Antibody recognition of a polymerase beta-like protein

An arginine projects from a helix of the target, a polymerase beta-like protein region protein from the Microgenomates group. Hydrophobic side chains and a second arginine share its helix, and acidic residues lie nearby. The binder is an antibody Fv. All structures and binding outcomes here are computed predictions, not measurements.

Target: MTDPVAISKKFINELTTAGIPVTKVYLYGSYAKGNAKSYSDIDICIISPNLGKDLVDEMVKLRQISRRVDDRIEALPFGIDDIDNPYDPLAAEIRRFGTQINFSH

Starting Fv: VH: QVQLQQPGAEVVKPGASVRLSCKASGYFFRVSVINWVKQRPGQGLEWIGNILAFKGQTNHNEKFKSKATLTADTSSSTAYMQLSSLTSDDSAVYYCARFNLARWALLYWGQGTTLTVSS VL: DVQMTQSPASLSVSVGETVTITCRASENIDKELAWYQQKQGKSPQLLVYAASKLEAGVPSRFSGSGSGTQYSLKINSLQSEDFGSYYCQHVNLRPATFGSGTKLEIK

Binder residues are marked HC (heavy chain) or LC (light chain) and numbered sequentially along each chain; unmarked residues belong to the target. The arginine is Arg63, and the starting design is the first lead.

The predicted interface for HC W104E is far worse than that of the current lead. In CDR-H3, HC Trp104 lies against Met59, Val60 and Arg63, whereas the glutamate mutant finds no reliable docking position. A carboxylate probably cannot replace a ring on this largely nonpolar surface, even beside an arginine.

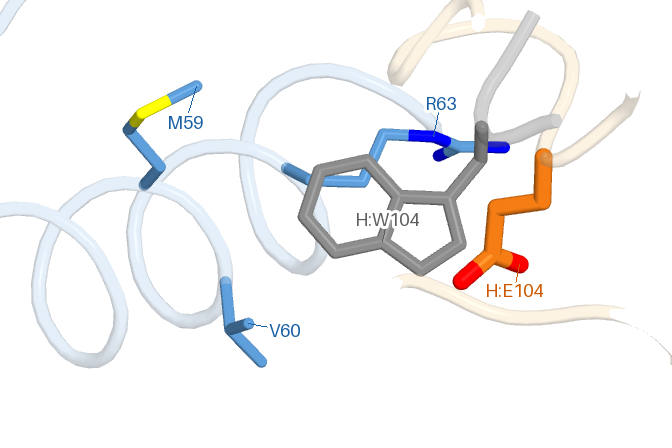
HC W104E beside Met59, Val60 and Arg63, with the old side chain gray, the new one orange and target residues blue. Dashes in these pictures mark polar contacts in a single prediction; the description keeps to bonds found in a majority of the models.

For HC A102E, the computed verdict is strongly unfavorable. HC Ala102 touches Arg72 and hydrogen-bonds through its backbone to Arg63. With glutamate, the complex again has no dependable geometry, perhaps because a longer, acidic side chain is crowded near Asp41, Asp71 and Glu74.

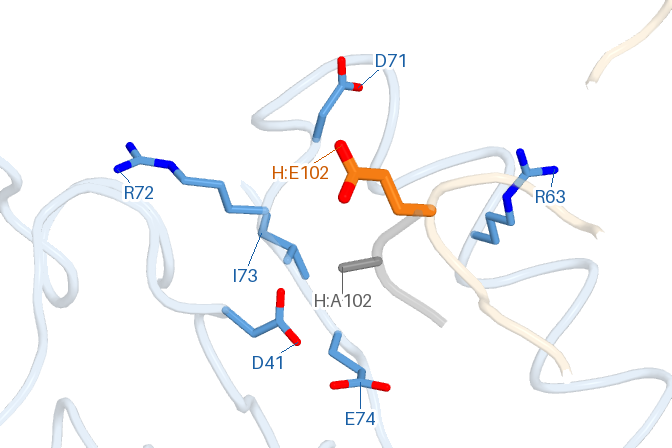
HC A102E among Asp41, Arg63 and Asp71 to Glu74.

The predicted affinity of HC V33Y + HC F54W + HC N59G + LC L93A falls far below the lead's. The new tyrosine reaches Val56 and Met59, and the tryptophan adds Phe78 to its Leu55 contact. However, LC Ala93 only grazes the helix where leucine covered Val56 and Met59, HC Gly59 loses a marginal contact, and HC Leu52 leaves Val56. The added rings apparently fail to compensate.

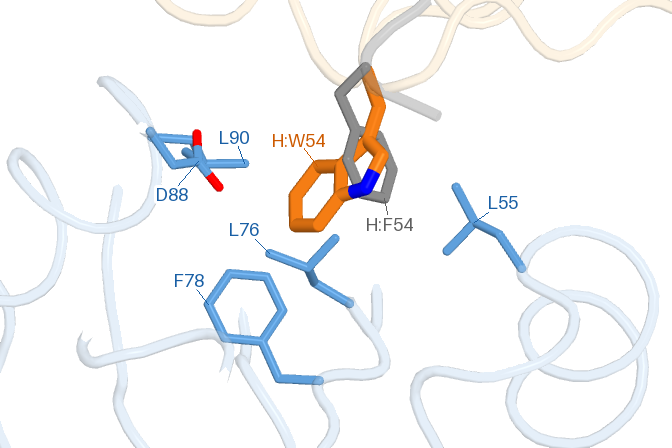
HC F54W near Leu55, Leu76, Phe78 and Leu90.

With HC A102P + LC D30N, the modelled complex is less stable. Proline keeps the bond to Arg63 and extends its contacts to Ile73 and Glu74, but neighboring HC Leu101 loses its backbone hydrogen bond to Glu74. In CDR-L1, neutral asparagine gives up the aspartate's salt bridge and backbone bond to Arg67. Either loss could matter.

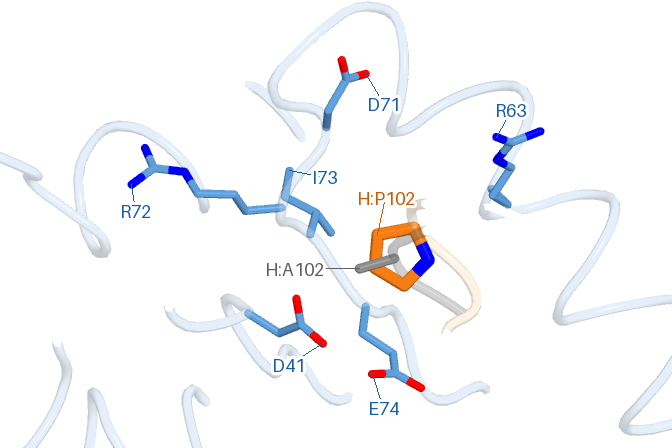
HC A102P near Arg63, Arg72, Ile73 and Glu74.

Predicted binding drops with HC K55R + HC L101F. In CDR-H2, lysine rested on Leu55, but arginine finds no lasting partner. Phenylalanine meets Met59 and Glu74 as leucine did, yet lacks the backbone bond to Glu74, suggesting that the ring displaces the loop.

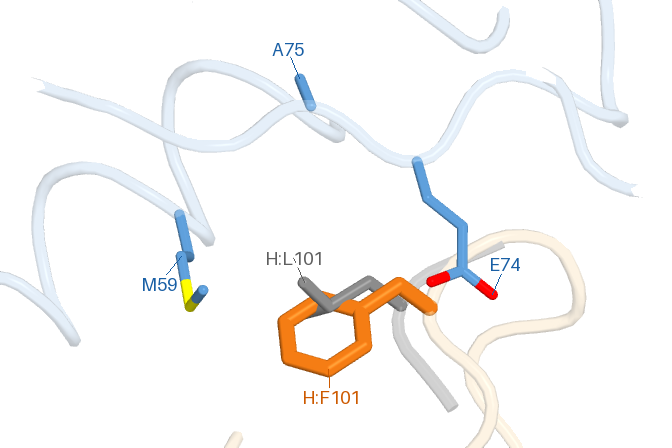
HC L101F beside Met59, Glu74 and Ala75.

The interface for HC L52I + HC F54L + HC K55Y + LC D30G is predicted to be far worse. Three CDR-H2 side chains that meet Leu55 are replaced while an acidic partner of Arg67 is removed. No reliable complex emerges, so the responsibility cannot be divided.

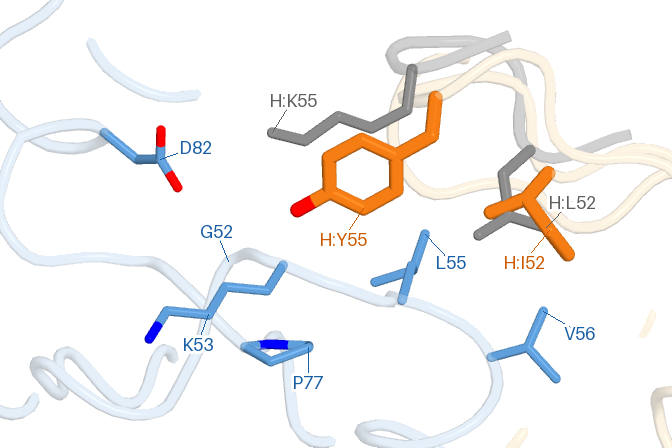
HC L52I + HC K55Y near Leu55, Val56, Pro77 and Asp82.

The prediction for HC F54V + LC E32Y is unfavorable. Valine hardly reaches Leu55, which phenylalanine covered, and HC Val31 and HC Leu52 also lose hydrophobic contacts. Tyrosine hydrogen-bonds to Arg67 but cannot reproduce the glutamate's salt bridges to both Arg63 and Arg67.

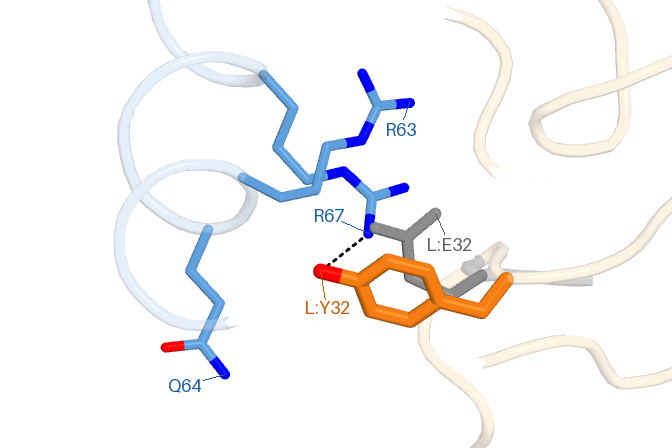
LC E32Y beside Arg63, Gln64 and Arg67.

The computed affinity of HC A102G + LC K31R exceeds the lead's, and both changes are carried forward. Glycine gives up the Arg72 contact but keeps the backbone bond to Arg63, while LC Arg31, like the lysine, only brushes Arg67. Elsewhere, HC Arg98 gains a salt bridge to Glu74 and HC Arg30 reaches Pro89. Glycine may let CDR-H3 settle better, although neither change is tested alone.

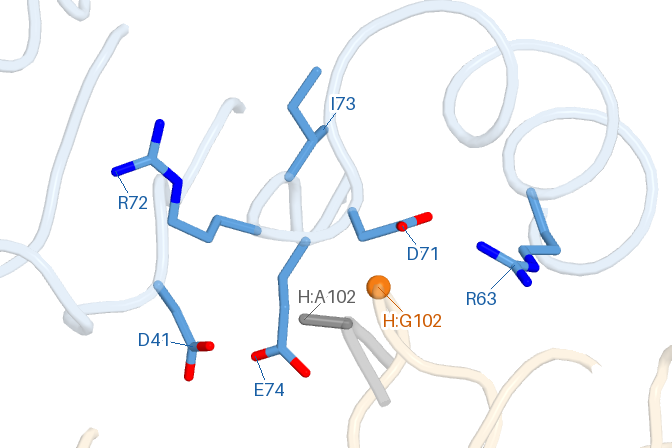
HC A102G near Asp41, Arg63, Arg72 and Glu74.

If the current lead acquires LC E32D, the complex is expected to be less stable. Aspartate still pairs with both arginines but no longer lies against Arg67. HC Gly102 also loses its bond to Arg63, and LC Asp30 its salt bridge to Arg67. With the charge unchanged, the missing methylene points to a need for reach.

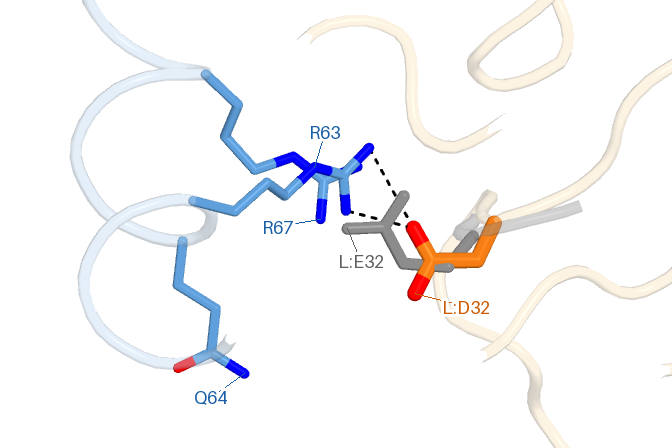
LC E32D beside Arg63, Gln64 and Arg67.

Given HC V31S + HC A53V + HC R103K + HC A105Y, predicted binding falls sharply. Serine abandons the valine's contacts with Tyr28, Leu76 and Leu90, and HC position 53 still has no steady partner. Tyrosine adds a hydrogen bond to Arg63, but lysine loses the arginine's salt bridge to Asp41, and the HC Arg98 bridge to Glu74 also disappears. Weaker charge pairing by CDR-H3 is a plausible cause.

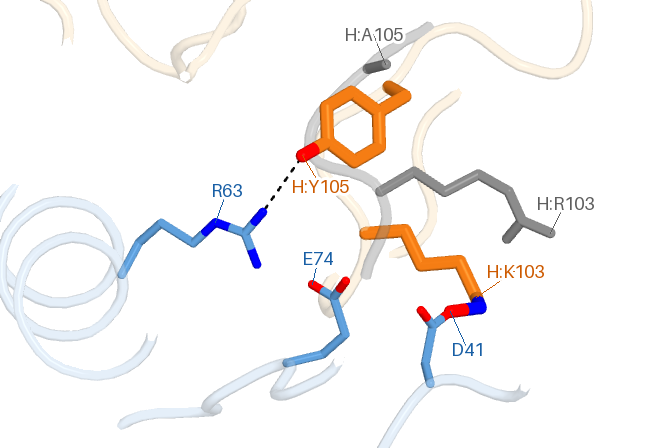
HC R103K + HC A105Y near Asp41, Arg63 and Glu74, with the old binder laid onto the new pose.

The modelled interface for HC G102K + LC E32W is much poorer than the lead's. Lysine forms a salt bridge with Asp41 in place of the glycine's backbone bond to Arg63. Tryptophan spreads over Arg63, Gln64 and Arg67 without balancing their net charge. The binder shifts, and CDR-H1 loses contacts with Pro89 and Leu90, so the new interactions seem to come at the expense of overall fit.

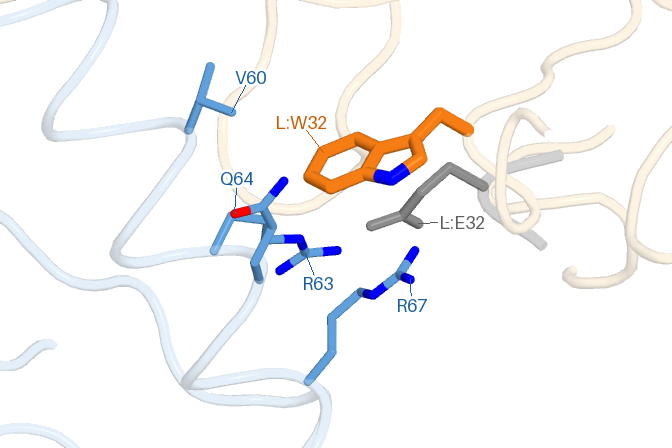
LC E32W beside Val60, Arg63, Gln64 and Arg67.

For HC V31S alone, the computed verdict is favorable, and the mutant becomes the current lead. Serine retains Tyr28 and Leu90 while releasing Leu76, which HC Leu101 now touches. HC Lys55 gains a salt bridge to Asp88, though a few polar contacts elsewhere are lost. The smaller side chain may leave its neighbors room to settle. Its earlier poor showing therefore probably reflects the accompanying changes.

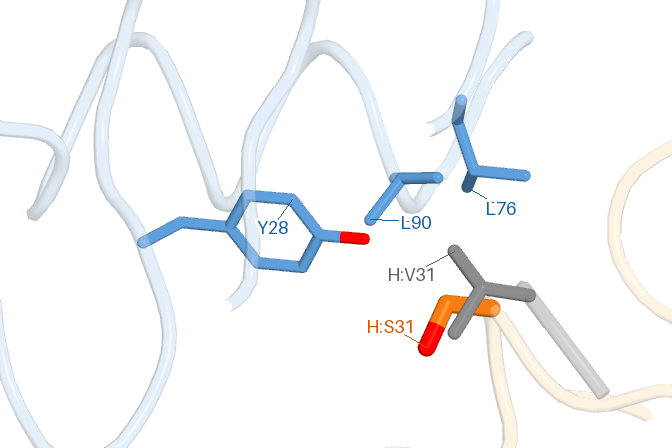
HC V31S near Tyr28, Leu76 and Leu90.

The predicted affinity of HC N59G + LC L93V trails the lead's by a wide margin. Glycine removes a faint contact with Val56, and valine in CDR-L3 keeps Val56 but trades Met59 for Val60. Across the interface, HC Ser31 loses Tyr28 and Leu90. Both mutants that shorten LC Leu93 fare badly, but both also carry HC N59G, so either position may be responsible.

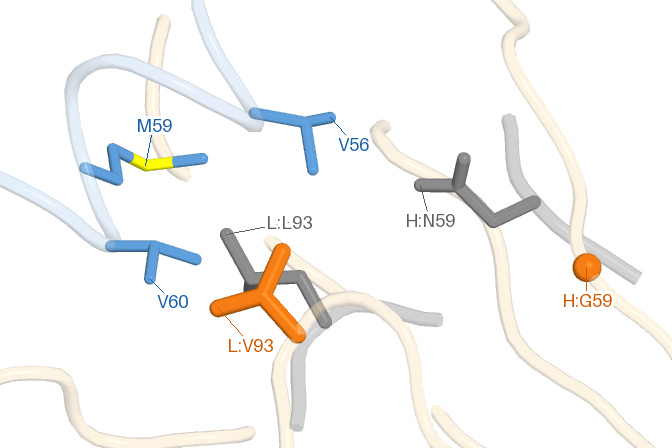
HC N59G + LC L93V near Val56, Met59 and Val60.

With HC R30F + HC L52I + HC W104F + LC R31K, the modelled complex is about as stable as before, and the lead is retained. HC Phe30 keeps Pro89 and Leu90, HC Ile52 keeps Leu55, and HC Phe104 keeps Val60 and Arg63, suggesting that the smaller ring suffices. Lysine eases a close approach of like charges at Arg67, but HC Ser31 loses Leu90 and HC Phe54 loses Leu55.

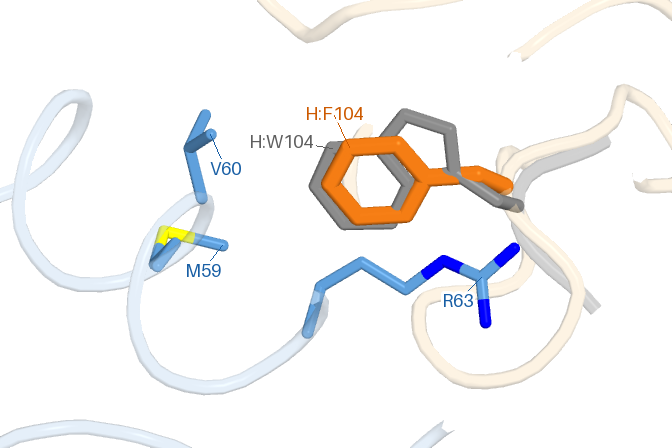
HC W104F beside Met59, Val60 and Arg63.

Predicted binding rises with HC R30G + HC L52I + HC K55R + HC W104F, and all four changes are carried forward. Isoleucine and phenylalanine again preserve their predecessors' contacts. Glycine vacates Pro89 and Leu90, which are now reached by HC Phe54 and HC Phe28, respectively. HC Arg55 keeps Leu55 and Asp88 and adds a salt bridge to Asp82, as its broad guanidinium group allows. The same arginine had no partner in an earlier mutant, so any benefit seems to depend on context, and no single change can take the credit.

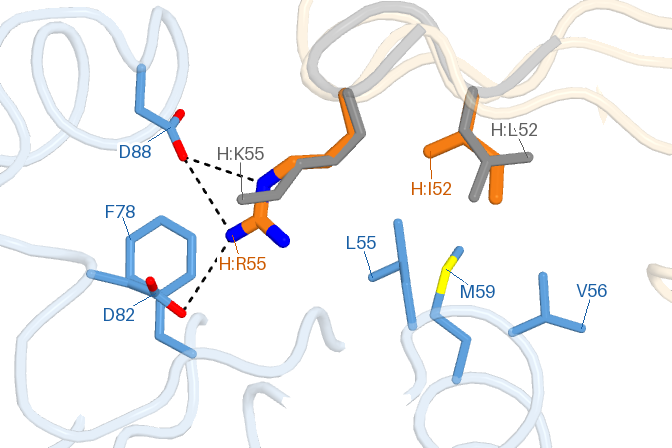
HC K55R + HC L52I near Leu55, Val56, Asp82 and Asp88.

The predicted interface for HC V33M + HC Q57L + HC L101Y + LC E32Y is far worse than the lead's. Methionine makes no lasting contact, while leucine settles on Leu55, which glutamine only skimmed. HC Tyr101 loses Leu76 but adds hydrogen bonds to the backbone of Met59 and Arg63. LC Tyr32, however, forfeits both arginine salt bridges, and the HC Arg98 bridge to Glu74 is lost. The new contacts probably cannot repay these lost charge pairs.

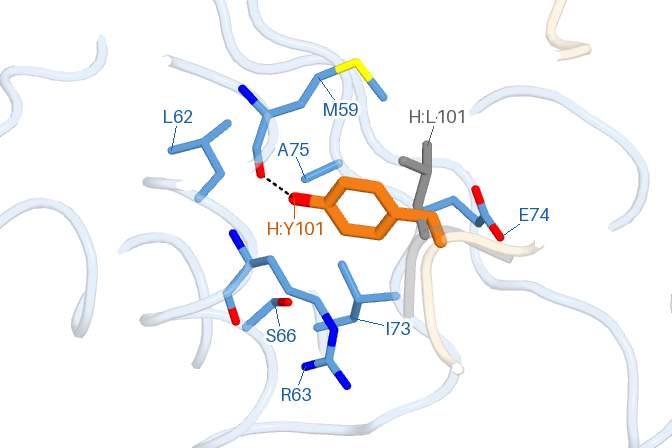
HC L101Y near Met59, Arg63, Glu74 and Ala75.

The best design overall is thus HC R30G + HC V31S + HC L52I + HC K55R + HC A102G + HC W104F + LC K31R. Its modelled interface is confident, and it is predicted to bind far better than the starting Fv.

Final Fv: VH: QVQLQQPGAEVVKPGASVRLSCKASGYFFGSSVINWVKQRPGQGLEWIGNIIAFRGQTNHNEKFKSKATLTADTSSSTAYMQLSSLTSDDSAVYYCARFNLGRFALLYWGQGTTLTVSS VL: DVQMTQSPASLSVSVGETVTITCRASENIDRELAWYQQKQGKSPQLLVYAASKLEAGVPSRFSGSGSGTQYSLKINSLQSEDFGSYYCQHVNLRPATFGSGTKLEIK

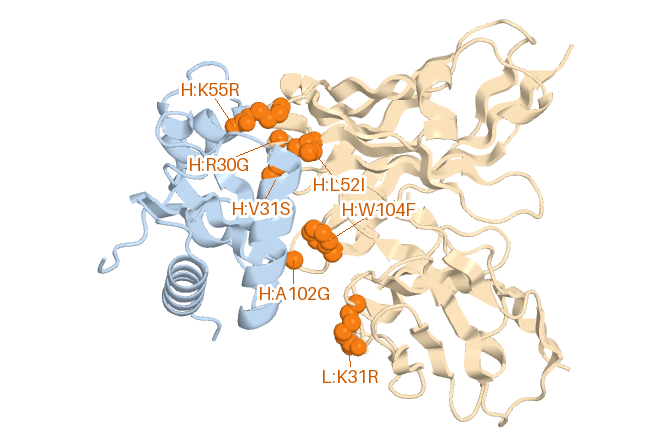
The whole final complex, with the target pale blue, the binder pale orange and side chains that differ from the start as orange spheres.

Against this target, the predictions favor acidic partners for Arg63 and Arg67, supplied by LC Glu32 and LC Asp30. Every replacement of that glutamate, even by aspartate, occurs in a poorer mutant. Arg63 also bonds to the CDR-H3 backbone, where a very small residue suits HC position 102 and an aromatic ring suits HC position 104. On the hydrophobic surface from Leu55 to Leu90, the favored side chains are leucine at HC 101 and LC 93, leucine or isoleucine at HC 52, and phenylalanine at HC 54, with small residues at HC 30 and 31. Arginines at HC 55, 98 and 103 meet the target's Asp82 and Asp88, Glu74, and Asp41, respectively. Although many of these preferences rest on combined changes, the predictions argue against charge at HC 102 or 104, rings at HC 101 or LC 32, and extra bulk gained at the cost of an existing salt bridge or backbone hydrogen bond.